# Fitting a Small Helical Binder to an Arginine-Lined Groove

## The site and the starting binder

The target is a MarR family transcriptional regulator from the Terrabacteria group, a member of a family best known for binding DNA. The site poses a mixed chemical problem. Arginines crowd much of it, a small greasy patch lies between them, and a few acidic residues sit at one side. A binder must answer positive charge, cover the patch, and avoid burying charges without partners.

Target sequence: MRAAPARGLSRRASFLLVQLGTHRHRRFAERLAPLDLHPRHFGMLSQLAENEGQSQQALSSALGIHRSAVVALVDDLEHRGLAERRRDPADRRAYTLYVSPVGRELLAELDRAADEDEAELLTALDVSERSKLISLLQRVAESQGLTAGVHPNLKPGEGDDHTTHGKPRHARTRRTSR

The starting binder is a 78-residue minibinder with three helices.

Starting binder sequence: GEAARALVEALIALAREYRPRWREIKRRLNDEDFDESQLTAEDQAALEEFFKLEDIFDALYASGDVTDEEADEFYDLI

Predicted structure:
């Protein structure tokens, strides 16, 4: 008779990451729902704040995010008054993206909410253990060619999955996964 | 040149024509659980056409063939 839950799965970091990630995503989505926002709005707004002055195409390429996702999310943020497109004052030949003043105020509030969720998630760990966990996760993410800070709900771009570790076989098989 | 002017004007006219369709596609893509494979072939073609229009306009703007007023209009439409 198998143990319940399946104990072999819990010995794998990859399973724990999916389990914890799904748990955190759901809780954070519940926190954003009263604002009629989803975690992907927070993720895109954060990316805009750190990468101001880029076009939608440039942002898609730099972050390795599917262009349809960038365009659709930015459009939604603009309709909400949280993001703006305007002429780049430093380069008159570019029309680029910025976070609005309202968007910055909201982002600060959402950052605090994310910090609270983080603290609740990690209550079992002391400060040293939290720092080590973050460091280990960052190292693993970098080794897999993940772009730092890109929200997981944003789809990878077609030609942007090339990394120093090479993943063409995985990229090919994933192309059919709709 | 005169050809560049005609192209810029045509791109703006196309942006106006496609705007309602393009807005609807963007709205559907923003659905939390929407899968792009659920777009019809016609909608997928419209999405790709939108990217082409934006890329061409971006290139014309970067080369200095677009006035500031024209850029403001085009980017407000898309």
């Amino acid at each position: 008779m198998r143990a319940a839950p399946a104990r072999g799965l819990s010995r794998r970091a990859s399973f724990l990451l999916v389990q914890l990630g799904t748990h955190r995503h759901r809780r954070f989505a519940e926190r954003l729902a009263p604002l009629d926002l989803h975690p992907r709005h927070f993720g895109m707004l954060s990316q805009l704040a750190e990468n101001e002055g880029q076009s939608q195409q440039a942002l898609s390429s730099a972050l390795g995010i599917h262009r349809s996702a960038v365009v659709a999310l930015v459009d939604d943020l603009e309709h909400r008054g949280l993001a703006e497109r305007r002429r780049d004052p430093a380069d008159r030949r570019a029309y680029t993206l910025y976070v609005s003043p309202v968007g910055r105020e909201l982002l600060a509030e959402l950052d605090r909410a994310a910090d609270e969720d983080e603290a609740e998630l990690l209550t079992a760990l002391d400060v040293s253990e939290r720092s080590k966990l973050i460091s280990l996760l960052q190292r693993v993410a970098e080794s897999q060619g993940l772009t730092a800070g890109v929200h997981p709900n944003l789809k990878p771009g077609e030609g942007d999955d090339h990394t120093t570790h090479g993943k063409p076989r995985h990229a090919r098989t994933r192309r059919t996964s709709r | 040149g005169e050809a560049a002017r005609a192209l810029v004007e045509a791109l703006i006219a196309l942006a106006r024509e496609y705007r309602p369709r393009w807005r609807e596609i963007k709205r559907r893509l923003n659905d939390e659980d929407f899968d792009e494979s659920q777009l019809t072939a016609e909608d997928q073609a419209a999405l790709e056409e939108f990217f082409k229009l934006e890329d061409i306009f971006d290139a014309l703007y970067a080369s200095g063939d677009v006035t500031d007023e024209e850029a403001d209009e085009f980017y407000d439409l898309i």

Every structure and every verdict below comes from computation; nothing here has been tested at the bench.

## The strand arginines and Y95

The first design combines N30D + Y61L + D68G + I78T. In the starting binder, N30 on helix 1 hydrogen-bonds with R40 and the backbone of A72. Y61 on helix 2 lies against the target's R87, R93, A94 and Y95, while D68 on helix 3 rests on R87. I78, at the chain's end, only grazes D75 and R85. Modelled in complex with the target, this variant is seemingly a much weaker binder, so the starting design remains the incumbent. The model settles on no reliable placement, so the new contacts are unknown. One plausible factor is the loss of an aromatic ring and an acid beside arginines, though four mutations share the result.

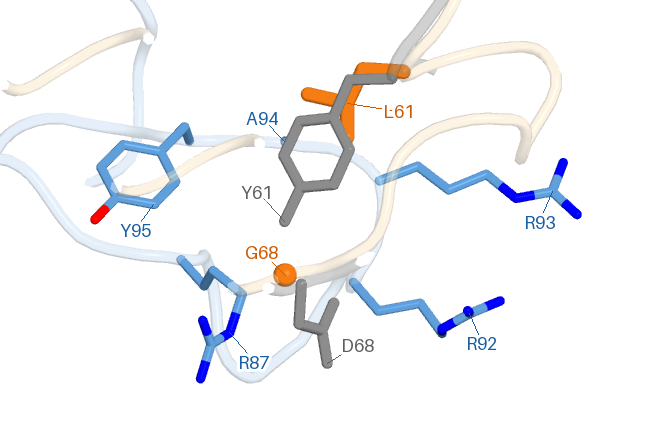
Y61L + D68G laid onto the earlier design's pose, with old side chains gray, new ones orange, and the target's R87, R92, R93, A94 and Y95 blue. In every panel, a dashed line is a polar contact in that particular model; some don't hold up in repeat predictions, and the text doesn't count them.

The next design makes one mutation, Y75F, on helix 3. Y75 packs against the target's R85 and Y95, and the mutation removes only its hydroxyl. Against the target, this binder is predicted to be a regression from the incumbent, which stays in place. F75 keeps both packing contacts, the pose shifts, and the binder's A62 now packs against R93. Those contacts do not explain the drop.

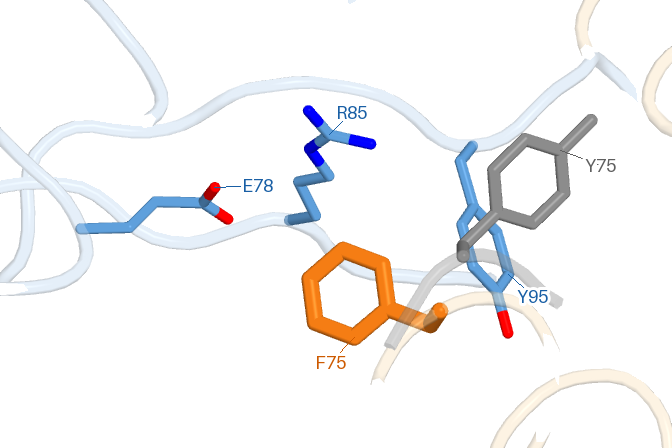
Y75F beside the target's E78, R85 and Y95.

N30D returns in a third design, N30D + D31Q + D55H + G64Y. N30 has the contacts already described, and D55 on helix 2 forms a salt bridge with R67. D31 and G64 sit in loops, making only slight contact with R40 and R93 respectively. If the binder takes on these four mutations, its engagement with the target will likely be severely impaired; the incumbent is unchanged. No trustworthy pose emerges. Replacing D55 removes a negative charge opposite R67, which may contribute, but the design cannot separate that from the other three changes.

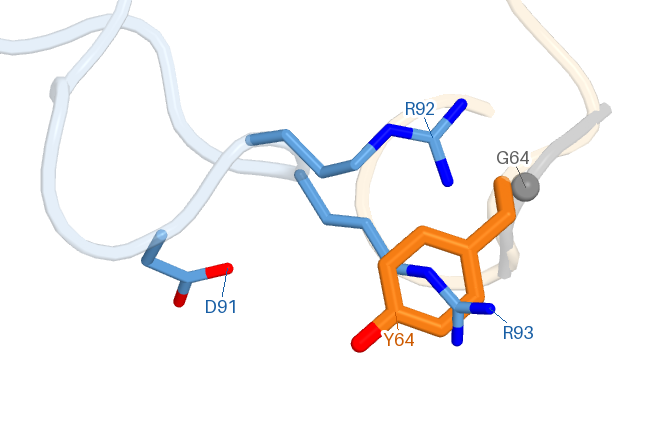
G64Y laid onto the earlier design's pose, near the target's D91, R92 and R93.

The fourth design is E32L + E54Y + Y61F + S63V. E32, in the loop after helix 1, packs against H38. E54 on helix 2 forms salt bridges with both R67 and R85, Y61 holds its place among the strand residues, and S63 has no lasting target contact. The variant is annotated as affinity-lowering, a plain predicted loss, and the incumbent stands. L32 loses H38, and Y54 merely brushes Q56 and R67. F61 still packs against R93, A94 and Y95 but no longer R87, V63 grazes R93, and Y75 loses R85 as the pose shifts. Losing E54's negative charge between two arginines is a likely contributor, not a proven cause.

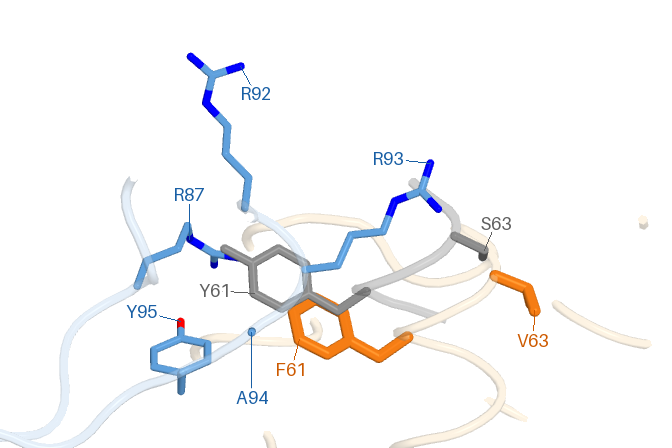
Y61F + S63V facing the target's R87, R92, R93, A94 and Y95.

## The middle of helix 2

F50Y changes one residue facing the greasy patch. F50 packs against the target's V71, and tyrosine keeps the ring while adding a polar hydroxyl. Modelled in complex with the target, the F50Y variant is seemingly a stronger binder, by a plain margin. It becomes the incumbent, and Y50 is carried forward. Y50 still packs against V71 and now hydrogen-bonds with Q56; after a shift in pose, the binder's E54 does so too. The likely benefit is a side chain that serves a greasy neighbor and a polar one together.

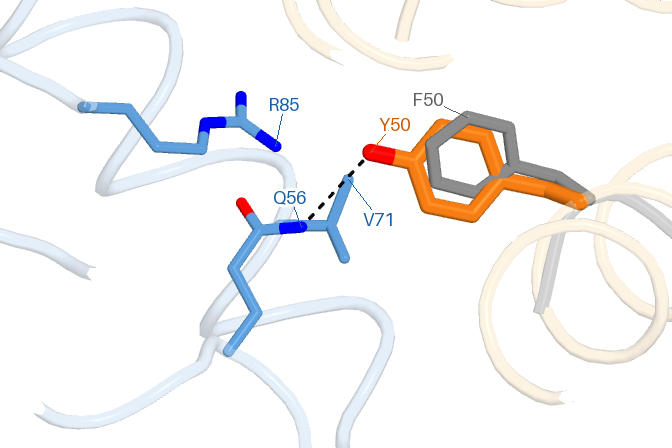
F50Y, with the old binder laid onto the new pose, beside the target's Q56, V71 and R85.

Farther along helix 2, D58Q swaps an acid for a neutral amide of greater length. D58 only skims the target's S55 in the incumbent. Against the target, the D58Q binder is predicted to be a large regression, and the Y50 design remains the incumbent. Q58 does gain a hydrogen bond to the backbone of Y95. Yet the pose shifts: Y61 picks up R92 and F51 picks up V71, while F51 loses S68 and E54 loses its salt bridge with R67. The lost charge pairing may outweigh the new bond.

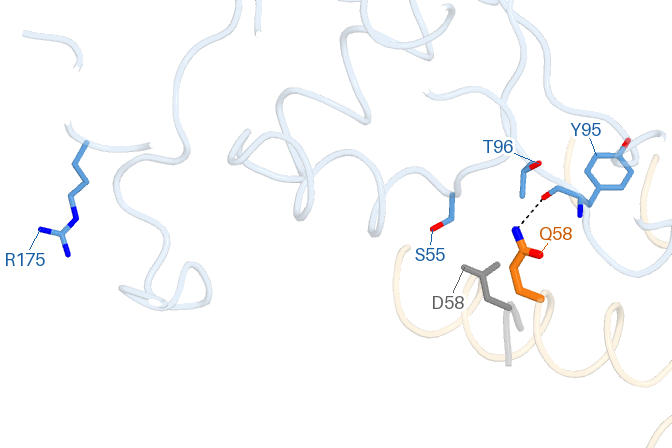
D58Q near the target's S55, Y95, T96 and R175.

The following design joins E32N + D55E + Y61D + D68E. E32 lightly touches H38, and D55 pairs with R67. Y61 packs among R87, R93, A94 and Y95, and its side chain hydrogen-bonds to the backbone of R92. D68 packs against R87 and forms a salt bridge with R92. If the binder takes on this set, its engagement with the target will likely be greatly impaired, so the incumbent holds. D61 and E68 both form salt bridges with R87, and E68 also packs against P89. However, N32 loses H38, E55 gives up R67 for a faint contact with R172, E54 loses R67, and A71 loses Y95. Perhaps added charge at position 61 cannot replace the broad packing of an aromatic ring, but the mutations are not separated.

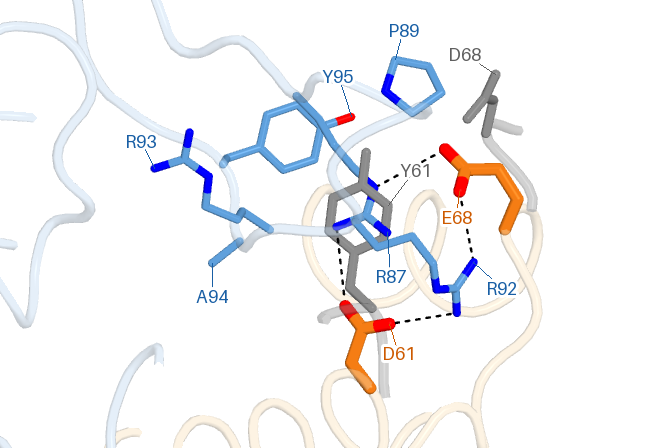
Y61D + D68E among the target's R87, P89, R92, R93, A94 and Y95.

Another combination is E48D + D58S + Y61F + D76S. E48 and D76 have no steady target contact, D58 skims S55, and Y61 has the packing and hydrogen bond just described. The variant is annotated as affinity-preserving: the prediction is about level with the incumbent, which is kept. S58 hydrogen-bonds with Q57. F61 keeps R87, R93 and A94 but loses Y95 and the bond to R92's backbone, as expected without a hydroxyl. Elsewhere, E32 hydrogen-bonds with H38, and I78's backbone does so with R85. Gains and losses may roughly cancel.

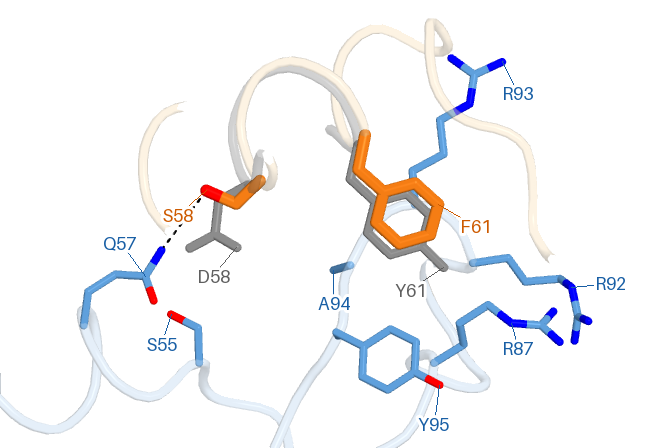
Y61F + D58S with the target's S55, Q57, R87, R92, R93, A94 and Y95.

## Helix 2's near end and helix 1

E48D now appears alone. It shortens an acid that has no steady contact with the target. Modelled in complex with the target, the E48D variant is seemingly a far weaker binder, and the incumbent is unchanged. D48 actually gains a hydrogen bond and packing with H165 as the pose shifts. The contacts therefore give no reason for the loss, which is also at odds with the level result when E48D came with three partners.

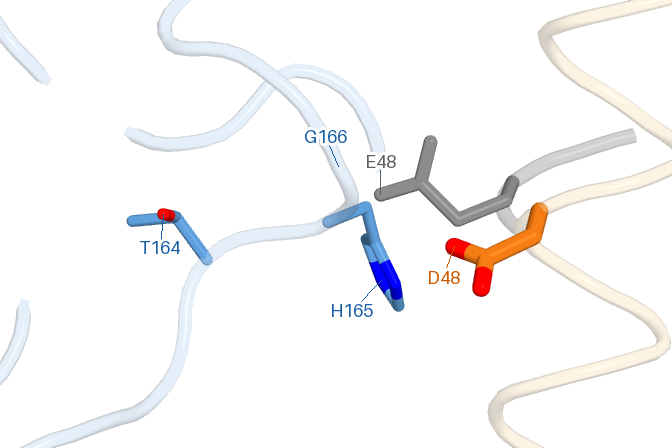
E48D near the target's T164, H165 and G166.

The next design spreads across all three helices: K26Q + L29K + E54A + Y75F. K26 packs against V71 and D75 and forms a salt bridge with D75, while L29 packs against A72. E54 hydrogen-bonds with Q56 and pairs with R67, and Y75 packs against Y95. Against the target, this binder is predicted to be a steep regression from the incumbent, which stays. No dependable pose is available. The set erases charges that pair with D75 and R67, a reasonable suspect, though no single mutation can be blamed.

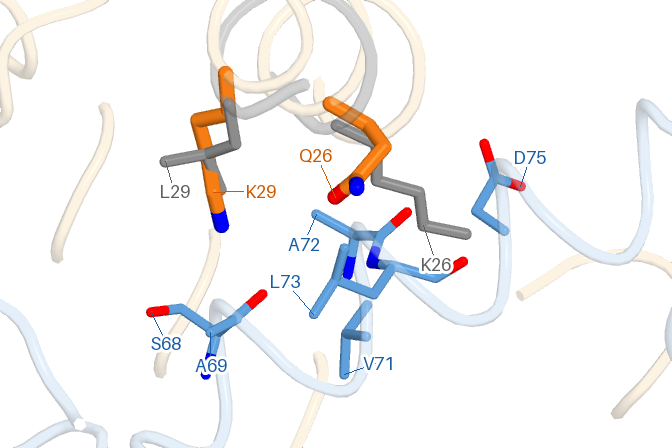
K26Q + L29K laid onto the earlier design's pose, near the target's S68, A69, V71, A72, L73 and D75.

At E48 again, E48V replaces the acid with a small greasy side chain. The old residue still has no steady target contact. If the binder takes on E48V, its engagement with the target will likely be strongly impaired, and the incumbent remains. The modelled placement is unreliable, and the old contacts offer no explanation.

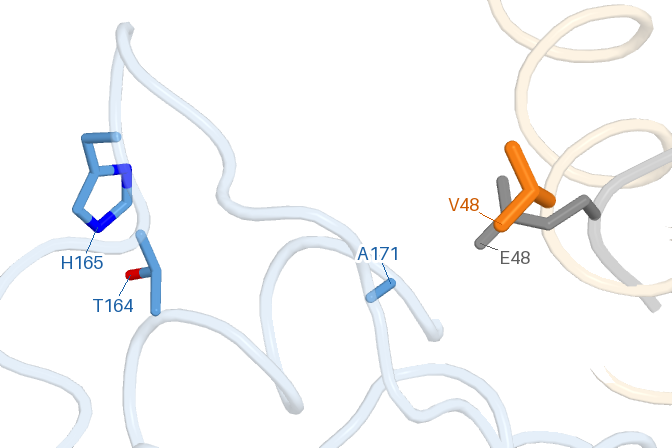
E48V near the target's T164, H165 and A171.

A further design carries R23Y + K26R + E36D + V66A. R23 on helix 1 just touches D75, and K26 makes the contacts given above. E36, in the loop, hydrogen-bonds with S68, and V66, in the next loop, grazes R92. The variant is annotated as strongly affinity-lowering by prediction, so none of these mutations is kept. Its pose is too uncertain to read. K26R preserves positive charge and E36D preserves negative charge, so loss of charge at those positions cannot be the explanation.

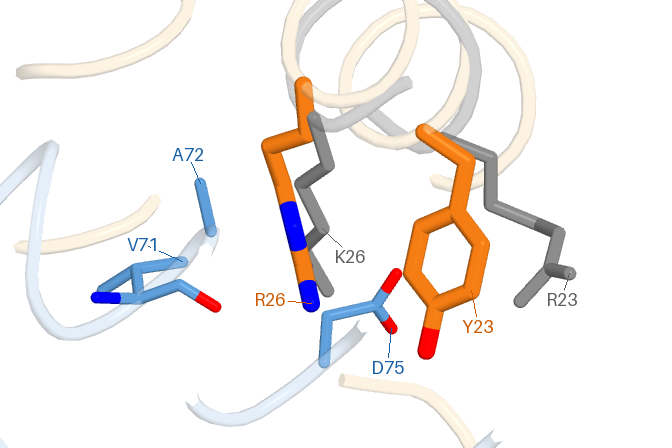
K26R + R23Y laid onto the earlier design's pose, beside the target's V71, A72 and D75.

## The chain's end, helix 3 and F51

I78R places a long, positively charged side chain at the binder's last residue, where I78 lightly touches the target's R85. Modelled in complex with the target, the I78R variant is seemingly a much weaker binder; the incumbent is retained. No credible pose is found, but repulsion between two arginines is a simple possible reason.

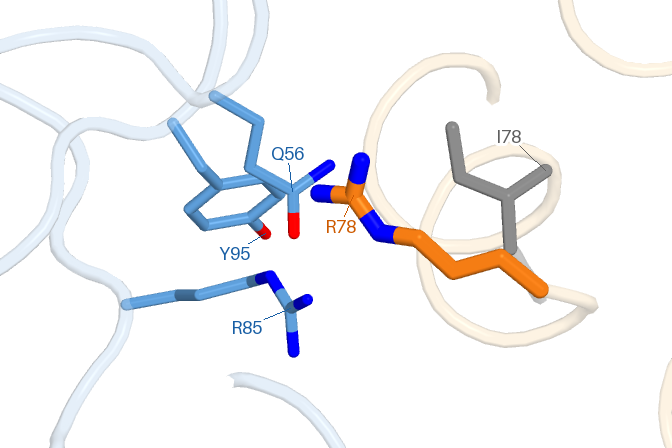
I78R near the target's Q56, R85 and Y95.

A71K acts on helix 3, where the small A71 packs against Y95. Against the target, the A71K binder is predicted to be a marked regression, leaving the incumbent as it was. The pose is again unresolved. Lysine is much larger than alanine and charged, so it may not fit where a methyl group rests against a ring.

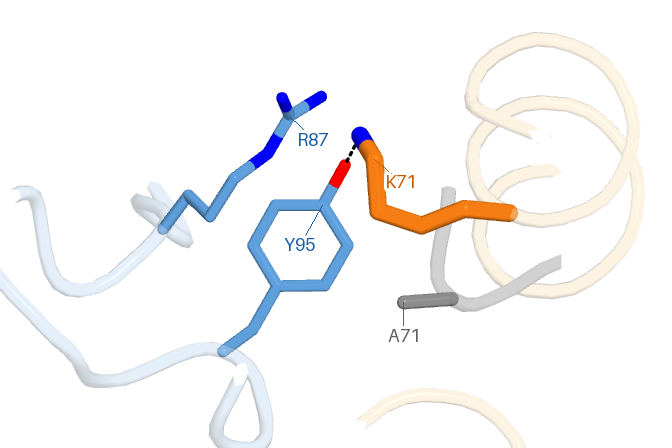
A71K near the target's R87 and Y95.

F51R replaces an aromatic residue on helix 2 that packs against the target's R67 and S68. If the binder takes on F51R, its engagement with the target will likely be profoundly impaired, and the incumbent does not change. The new contacts cannot be read with confidence. Positive charge set against R67 is the probable difficulty.

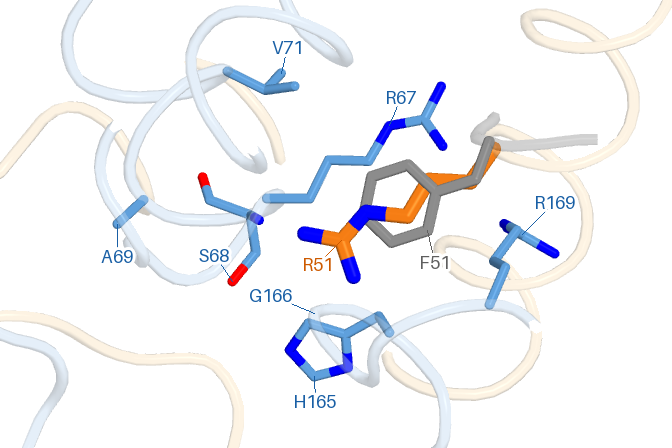
F51R laid onto the earlier design's pose, near the target's R67, S68, A69, V71, H165, G166 and R169.

## Around Y95, and the loop after helix 1

Two familiar mutations meet in D43E + E49L + D58Q + Y75F. D43 and E49 on helix 2 have no steady target contact, D58 skims S55, and Y75 packs against Y95. The variant is annotated as affinity-enhancing, a plain predicted gain. It becomes the incumbent, with all four mutations added to F50Y. Q58 hydrogen-bonds to the backbone of Y95 and packs against that residue, while F75 keeps its packing there. The pose shifts: Y50 also hydrogen-bonds with R85, and F51's backbone does so with R67. The costs are Y61's packing on Y95 and K26 lying close to the like-charged R85. The added polar contacts may help, but the gain belongs to the group; D58Q and Y75F each scored worse alone in earlier backgrounds.

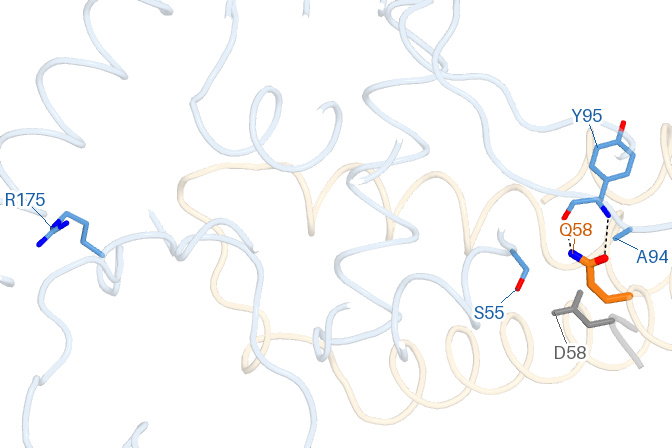
D58Q near the target's S55, A94, Y95 and R175.

The next design is E32S + D33V + L47T + T67W. E32 hydrogen-bonds with H38, and D33 beside it has no steady contact. L47 on helix 2 grazes S68, and T67, in the loop before helix 3, grazes R93. Modelled in complex with the target, this variant is seemingly a far weaker binder, so the incumbent stands. S32, T47 and W67 have no lasting contact. V33 packs against R40, and F34 reaches R40, A69 and A72. K26 moves out of R85's reach, but Y50 loses its hydrogen bonds with Q56 and R85. That lost polar network may matter more than the new packing.

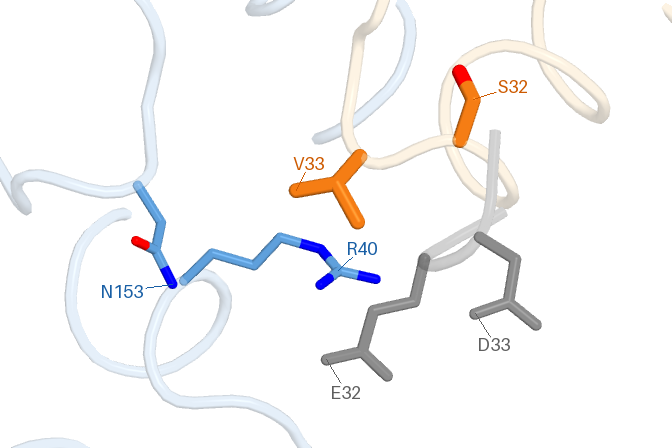
D33V + E32S, with the old binder laid onto the new pose, near the target's R40 and N153.

That was the last design, so the overall best carries D43E + E49L + F50Y + D58Q + Y75F. It is predicted to be a far stronger binder than the starting design.

Final binder sequence: GEAARALVEALIALAREYRPRWREIKRRLNDEDFDESQLTAEEQAALELYFKLEDIFQALYASGDVTDEEADEFFDLI

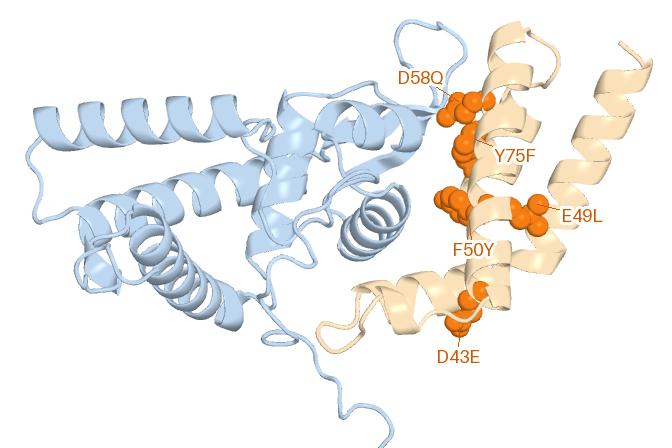
The whole final complex, with the target pale blue, the binder pale orange, and side chains that differ from the start shown as orange spheres.

## What this target wants from a binder

The predictions favor acids opposite arginines. In the final model, E54 and D55 pair with the target's R67, while D68 and D72 answer the strand arginines. Every design that alters E54, D55 or D68 falls, though always with other mutations present. F51 wants to stay aromatic rather than become positive.

Position 50 offers the clearest positive lesson: a tyrosine that covers V71 and also reaches polar neighbors. On helix 1, K26 pairs with D75, L29 covers A72, and N30 bonds with R40 and A72's backbone. Designs changing these residues fall, but none isolates them.

Around Y95, the models favor a small A71, with Q58 and F75 useful in the final combination but not on their own in earlier ones. An aromatic ring at position 61 suits the arginine-lined strands; phenylalanine there appears in one level design and one weaker one, so the hydroxyl's value is unsettled. E32 and E36 offer polar contacts to H38 and S68, and changes to either appear only in weaker groups.

The plainest thing to avoid is new positive charge near R67 or R85. E48 also deserves caution, for reasons the contacts do not reveal. Above all, a mutation's predicted value depends on its surroundings, so a promising new bond is worth judging with the whole pose.